Researcher: Which surface of Streptococcus pantothenate kinase does this 69-residue minibinder cover?

The target sequence is: MSRTLTDARVELVTTDGFLYPNQTLIEQGILNRKGFPESYDMESLLNFLDRIKNGQDVDIPVYSHEVYDIVPEEKQSVKAADFVIVEGINVFQNPQNERLYITDFFDFSIYVDAAVDDIESWYLDRFLKMLSLAQNDPDSYYYRFTQMPIGEVESFAHQVWTSINLTNLQNYIEPTRNRAEVILHKTKNHEIDEIYLKNNFPLSKHKFSDIMV

The starting design is: DDDDDDDDDALAEALKELRRLNVPIAVSNFERIYDFDDEEERRRFRREIALLVARLYATNEDFRRRLAR

Predicted structure:
Amino acid sequence: MSRTLTDARVELVTTDGFLYPNQTLIEQGILNRKGFPESYDMESLLNFLDRIKNGQDVDIPVYSHEVYDIVPEEKQSVKAADFVIVEGINVFQNPQNERLYITDFFDFSIYVDAAVDDIESWYLDRFLKMLSLAQNDPDSYYYRFTQMPIGEVESFAHQVWTSINLTNLQNYIEPTRNRAEVILHKTKNHEIDEIYLKNNFPLSKHKFSDIMV
Amino acid sequence: DDDDDDDDDALAEALKELRRLNVPIAVSNFERIYDFDDEEERRRFRREIALLVARLYATNEDFRRRLAR
């Protein structure tokens, strides 16, 4: 096995760090819109991309899903690397009234696709895991749900899925799918089984294993 | 075993060329909001994406031409 690929430096940057902090979202009246396009500091994201494209080392904010907020004393130091992967739900979205498009900063683009029912299942599993962790933490955002019957909690989680996450997917994320040069299909087991390559119309479908050794 | 050696050589050469280009890669990944952030899952994701890009560069003329632009 070649050590060349195992020695390649790959930086992974998530756009979650560019969410506005909860305090800012509260002041703007959009905390319940976290994850929607307006909840991201797009100017800071574009500045980061410009600096990375110019070979600069950059410190970026860190978001914690456990804390459910930006962690202001933590930074991710993004160093020069062989590949810089920028991952997020918003990497194909263009800010309104901007002359620069976020896609101008990327040389290659990938959309990770999955069945909506699988995504919903993963959402519920994560919600229930956070609930389980919160049973010993009265200060947790999820603690209030530990005091409810499980059926009511699952019903609430499903309502949040429908009104927020599915809405965001359908209105802002899924419409960007065709902007990607490559579409990867992810199975319920979090494995990539199929790849779609943008050559000519229609898209060319392949098994992922046929592309990878 | 010879096929594996040829594949490794092509991948190594593609990786060397990609390193000179400093390839920024955009990945739209909605399902991540619902997964736990596991460090080993993150490492696997990084390697799979880098390997995918290197393989496409090595074997697909259309993608190679786009990255050279």
């Amino acid at each position: 096995m070649s050590r060349t690929l195992t020695d390649a430096r790959v930086e992974l940057v998530t756009t979650d760090g560019f969410l506005y902090p909860n305090q800012t979202l509260i002041e703007q009246g959009i905390l319940n819109r976290k994850g929607f396009p307006e909840s991201y500091d797009m100017e800071s994201l574009l500045n980061f991309l410009d600096r990375i494209k110019n070979g600069q080392d950059v410190d970026i904010p860190v978001y914690s899903h456990e804390v459910y907020d930006i962690v202001p004393e933590e930074k991710q130091s993004v160093k020069a690397a062989d590949f810089v992967i920028v991952e997020g739900i918003n990497v194909f979205q263009n800010p309104q009234n901007e002359r620069l498009y976020i896609t101008d900063f990327f040389d290659f683009s990938i959309y990770v696709d999955a069945a909506v029912d699988d995504i919903e299942s993963w959402y519920l599993d994560r919600f229930l895991k956070m609930l389980s962790l919160a049973q010993n933490d009265p200060d947790s955002y999820y603690y209030r749900f530990t005091q409810m019957p499980i059926g009511e909690v699952e019903s609430f989680a499903h309502q949040v899925w429908t009104s927020i996450n599915l809405t965001n997917l359908q209105n802002y994320i899924e419409p960007t799918r065709n902007r990607a040069e490559v579409i990867l299909h992810k199975t319920k087991n979090h494995e990539i089984d199929e790849i779609y390559l943008k050559n000519n119309f229609p898209l060319s479908k392949h098994k992922f294993s046929d592309i990878m050794v | 075993d010879d096929d594996d050696d040829d594949d490794d050589d092509a991948l190594a050469e593609a990786l060397k060329e990609l390193r000179r280009l400093n390839v920024p890669i955009a990945v739209s990944n909605f399902e991540r909001i619902y997964d736990f952030d596991d460090e080993e899952e993150r490492r696997r994701f990084r390697r799979e994406i880098a390997l995918l890009v290197a393989r496409l560069y090595a074997t697909n003329e259309d993608f190679r031409r786009r990255l050279a632009r």

Modeller: It lays a strand between target strands around Val84 and Ile110, with helices covering the neighbouring hydrophobic side chains. All structures and binding outcomes here are computed, not measured.

Researcher: Is S28I/L52K/R55Y tolerated without loss of affinity?

Modeller: No, predicted affinity falls sharply, and the variant has no reliable pose. Binder Leu52 normally rests on target Leu184, Ile195 and Met212, so a charged lysine there is a plausible cause, though the other replacements may contribute.

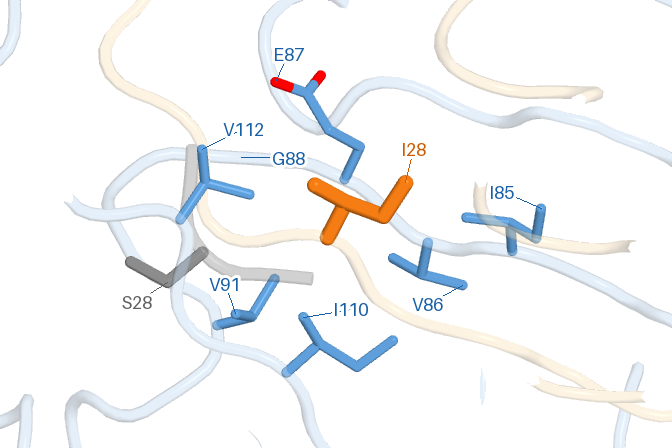
S28I, overlaid on the earlier pose near target Val91, Ile110 and Val112, with the old side chain gray, the new orange and target residues blue. In every panel, a dashed line is a polar contact in that particular model; the text goes by what most predictions agree on, which may be fewer bonds.

Researcher: Could L15N/I33V/N60D cost the binder some of its grip?

Modeller: Yes, the modelled grip loosens. Leu15 in the binder's first helix covers target Thr4, Leu5 and Phe83, while polar asparagine makes no lasting contact. Binder Val33 also lets go of target Ile89. Lost hydrophobic contact is the likely cost.

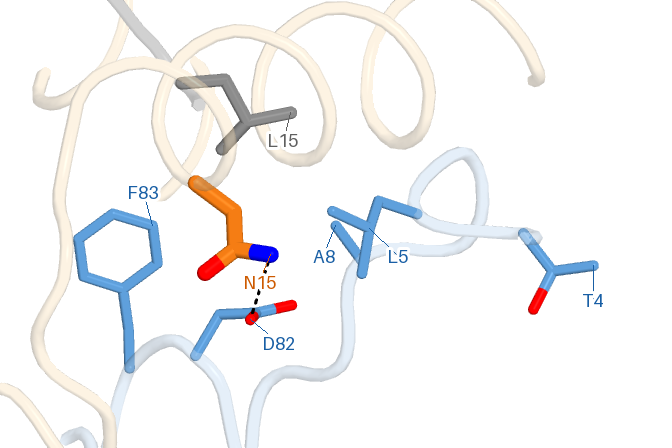
L15N beside target Thr4, Leu5 and Phe83.

Researcher: Does L52I/N60R/L67M improve complementarity at the interface?

Modeller: No, predicted binding is about unchanged, so the starting design stays. Binder Ile52 keeps target Leu184 and Met212 and trades Ile195 for Phe208. Binder Arg60 reaches target Leu197, and Met67 still meets target Phe108. Keeping positions 52 and 67 hydrophobic seems to preserve the fit.

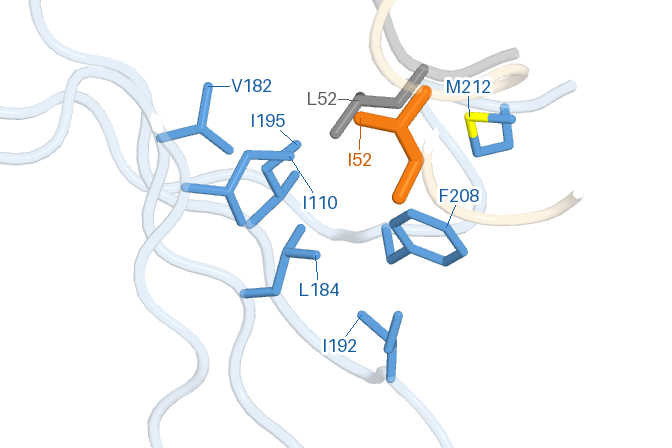
L52I among target Leu184, Ile195, Phe208 and Met212.

Researcher: Is P24K/S28L/F30P tolerated without loss of affinity?

Modeller: Yes, predicted affinity even improves, and this becomes the working design. On the binder's strand, Leu28 adds target Ile89 and Ile173 to serine's contacts with Phe92 and Tyr111, a patch suited to a nonpolar side chain. Binder Lys24 hydrogen-bonds to the backbone of target Ala80 and Asp82 and, unlike proline, has a backbone NH to donate. Binder Pro30 covers less than phenylalanine but keeps target Leu169 and Ile173. The credit cannot be divided.

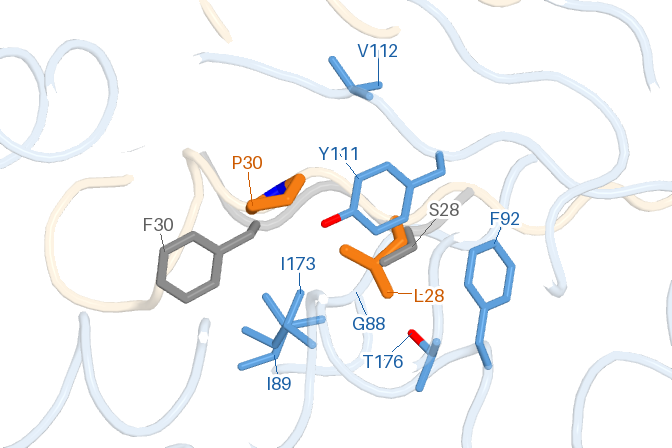
S28L/F30P near target Ile89, Phe92, Tyr111 and Ile173.

Researcher: Could P30Q/F45R cost some grip?

Modeller: Yes, the grip is predicted to loosen. Binder Gln30 hydrogen-bonds to target Tyr111 but leaves Ile173. Arg45, in the binder's second helix, forms a salt bridge with target Glu87 but gives up Leu12. The new polar bonds apparently do not repay the lost packing.

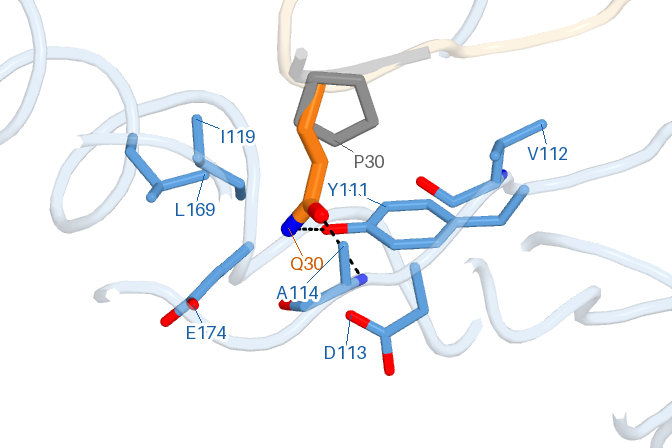
P30Q near target Tyr111, Ala114 and Leu169.

Researcher: Does K24L/Y34F/V53I improve complementarity?

Modeller: No, computed binding stays much the same, and the variant is not kept. Binder Phe34 reaches target Ile119, Trp122, Tyr123 and Arg126, where tyrosine has no stable contact. Binder Leu24 keeps the backbone pairing with target Asp107 but loses lysine's bonds to Ala80 and Asp82, while Ile53 has the same partners as valine. Gains and losses may cancel.

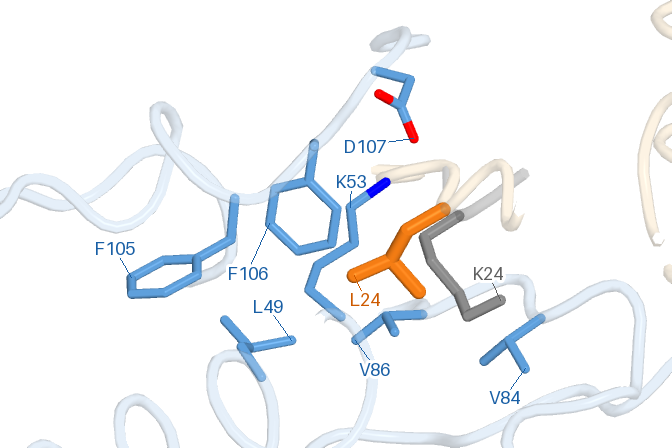
K24L near target Lys53, Val84 and Phe106.

Researcher: Is K24F/Y34Q/R66H tolerated without loss of affinity?

Modeller: No, predicted affinity drops. In the binder's last helix, His66 replaces arginine's salt bridge to target Glu181 with a hydrogen bond, probably a weaker link. Binder Phe24 makes contacts much like leucine's, but Gln34 only grazes target Arg126, offering little compensation.

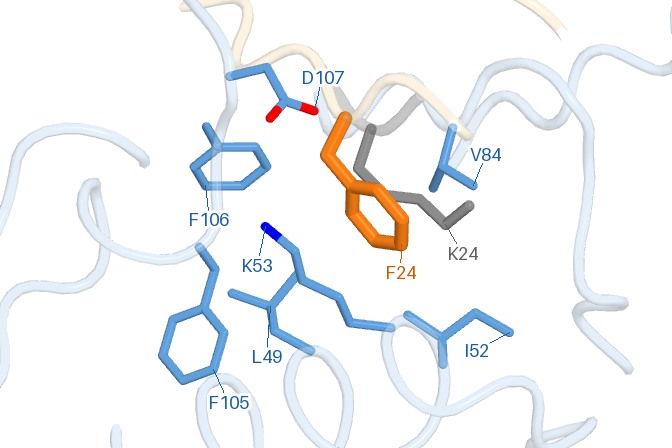
K24F near target Ile52, Lys53, Val84 and Phe106.

Researcher: Could D35M/R55L/L67N cost some grip?

Modeller: Yes, the modelled grip loosens greatly. Binder Asn67 loses leucine's packing against target Phe108, which methionine retained, so polarity there is a reasonable suspect. Binder Leu55 still touches target Ile211 and Met212, and Met35 gains a backbone hydrogen bond to target His65.

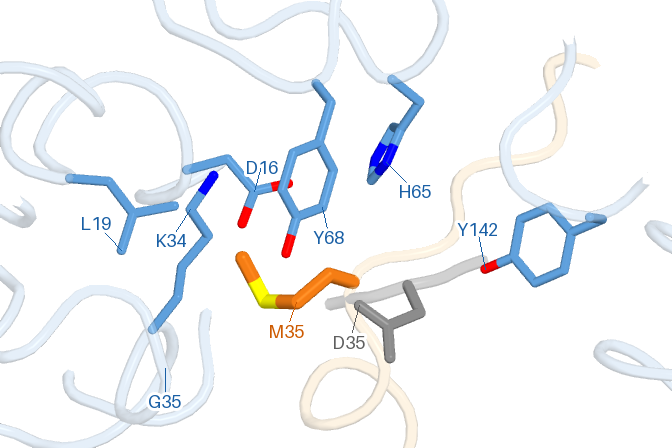
D35M near target Asp16 and His65.

Researcher: Does A12G/R19D/Y34D improve complementarity?

Modeller: No, predicted binding is far worse. Binder Asp19 trades contact with target Arg9 for Thr6 and Ala8, bringing negative charge near target Asp7 and Asp82, and binder Leu15 slips off target Phe83. Binder Gly12 makes no steady contact but could destabilise the first helix. Binder Asp34 gains target His65, evidently not enough.

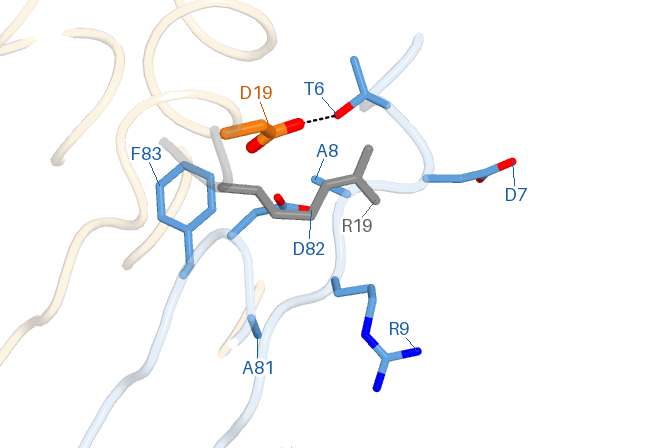
R19D near target Thr6, Ala8, Arg9 and Asp82.

Researcher: Is V23Y/I25Y/L28F tolerated without loss of affinity?

Modeller: No, expected affinity falls steeply, with no dependable pose. All three positions lie on the binder's pairing strand, where Val23 and Ile25 rest on target Phe83 and Leu28 on target Phe92 and Tyr111. Aromatic rings may be too bulky for the strand to seat.

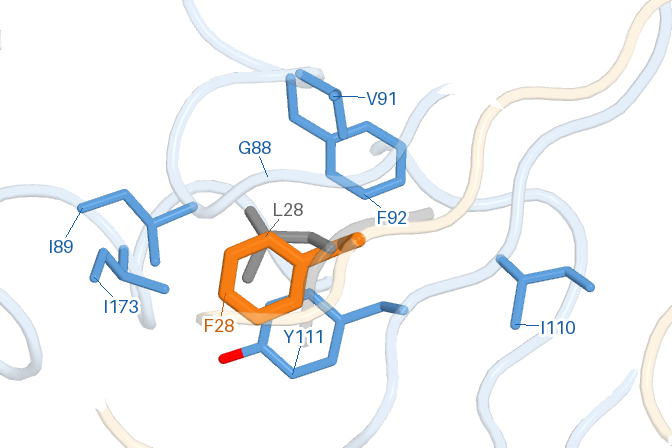
L28F near target Ile89, Phe92 and Tyr111.

Researcher: Could D8E/I33S/V53T cost some grip?

Modeller: No, the predicted grip tightens, and this is the new working design. The contacts explain little. Binder Glu8 has no steady partner, Ser33 gives up target Ile173, and Thr53, shaped like valine, still touches target Phe83 and Phe108. Elsewhere, binder Arg19 gains a salt bridge with target Asp82, but that also appears in weaker variants.

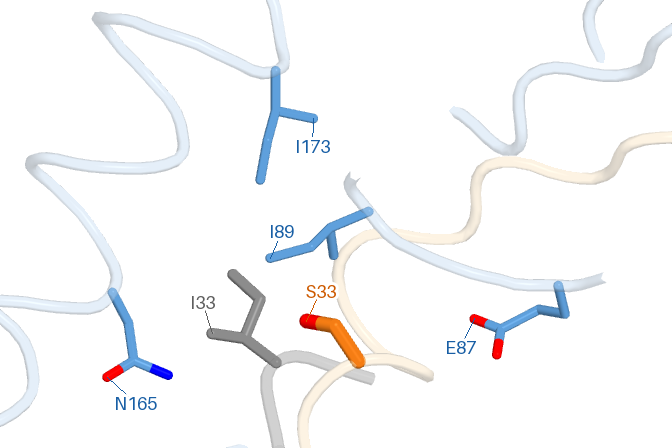
I33S near target Glu87, Ile89 and Ile173.

Researcher: Does L18Y/D38Q improve complementarity?

Modeller: No, modelled binding worsens markedly. Tyr18 in the binder's first helix touches target Phe83 just as leucine does, and binder Gln38 only brushes target Lys129. The larger ring may crowd the packing, though the contacts do not show why the loss is so large.

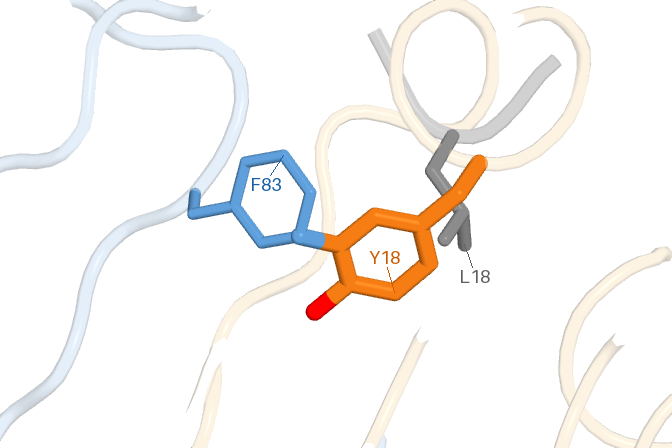
L18Y beside target Phe83.

Researcher: Is L18F/E31Q/R32N tolerated without loss of affinity?

Modeller: No, predicted affinity declines. In the binder's loop, neutral Gln31 stays on target Trp122 but loses glutamate's salt bridge to Lys186, while Asn32 gains a backbone bond to target Arg126. Binder Phe18 still meets target Phe83. Either the lost charge or another ring at position 18 could be responsible.

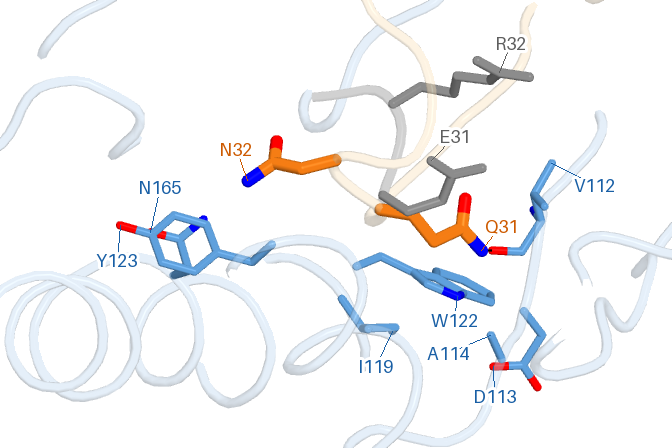
E31Q/R32N near target Ile119, Trp122 and Asn165.

Researcher: Could L51A/A54V cost some grip?

Modeller: No, the computed grip tightens, and this becomes the working design. In the binder's second helix, Ala51 gives up target Leu5 and Met212 and touches Met1, while Val54 takes over Leu5, where alanine had no stable contact. Binder Glu8 also gains a hydrogen bond to target Ser2. Shifting bulk one turn along the helix may suit the target's N-terminus better.

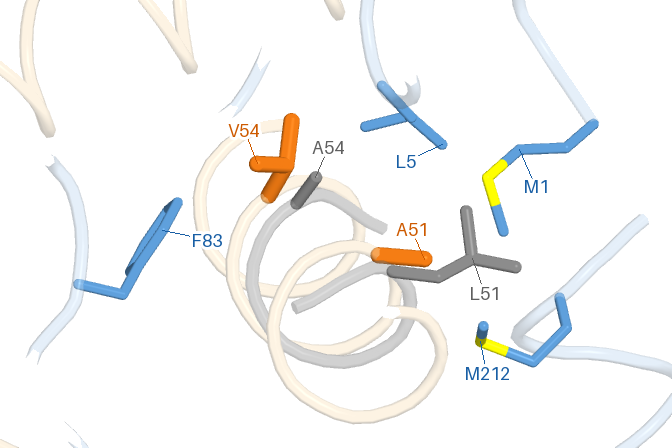
L51A/A54V near target Met1, Leu5 and Met212.

Researcher: Does F36S/R66F improve complementarity?

Modeller: No, predicted binding worsens. Phe36 in the binder's loop covers target Leu12, Thr14 and Glu87, and serine exchanges that broad contact for a hydrogen bond to His65. Binder Phe66 adds target Phe108 but removes a positive charge beside Glu181. Either change could account for the loss.

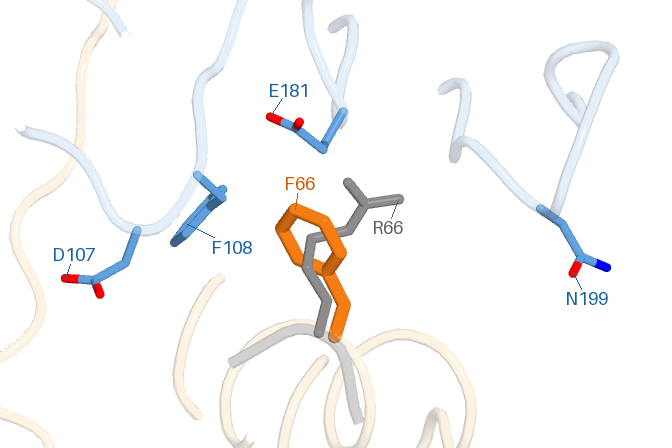
R66F near target Phe108 and Glu181.

Researcher: Is E8Q/S33D/R55M tolerated without loss of affinity?

Modeller: No, predicted affinity is lower. Binder Gln8 loses glutamate's hydrogen bonds to target Ser2 and Thr4. Binder Asp33 leaves target Trp122 and Lys186 for Arg126. Binder Met55 adds packing on target Met1 and Ile211 but cannot make arginine's bond to the Val213 backbone. These peripheral hydrogen bonds may be worth more than the added packing.

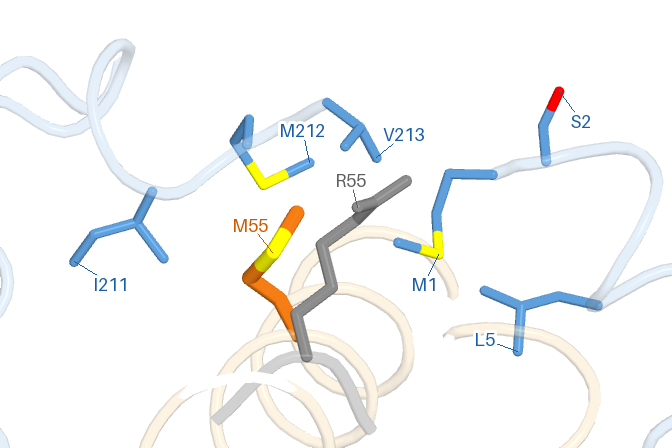
R55M near target Met1, Ile211, Met212 and Val213.

Researcher: Which design is best overall?

Modeller: The one carrying D8E/P24K/S28L/F30P/I33S/L51A/V53T/A54V. It has a confidently modelled interface and is predicted to bind far better than the starting design.

Its sequence is: DDDDDDDEDALAEALKELRRLNVKIAVLNPERSYDFDDEEERRRFRREIAALTVRLYATNEDFRRRLAR

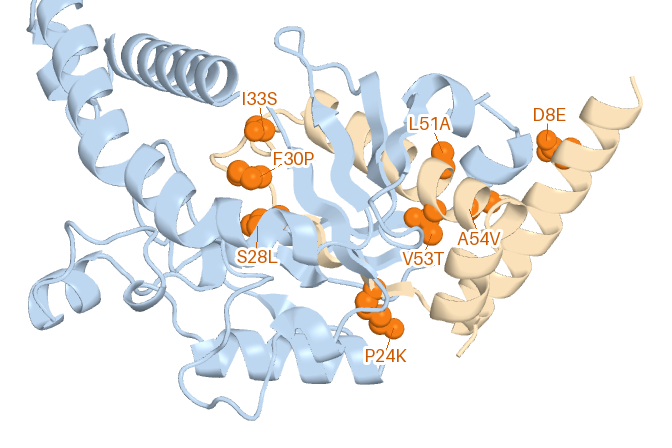
The final complex, with the target pale blue, the binder pale orange and side chains that differ from the start as orange spheres.

Researcher: What does this target want from a binder?

Modeller: The predictions favor a strand at binder positions 23 to 28 that pairs with the target backbone on both sides, along Val84 to Gly88 and Asp107 to Val112. It carries aliphatic side chains at 23, 25 and 27, and leucine at 28 for the target's Phe92 and Tyr111 patch.

Around it, they favor hydrophobic cover: binder Leu15 and Leu18 on target Phe83, Phe36 and Phe45 on target Leu12, leucine or isoleucine at 52 on target Leu184, and leucine or methionine at 67 on target Phe108. A small residue at 51 with valine at 54 suits the target's N-terminus. At the rim, they favor keeping binder Glu8, Arg19, Glu31, Arg55 and Arg66 for polar contacts.

They disfavor aromatic rings at binder position 18 or crowded along the strand, and polar or charged side chains at 15, 36, 45, 52 and 67. Since every variant combines replacements, these preferences for single positions remain inferences.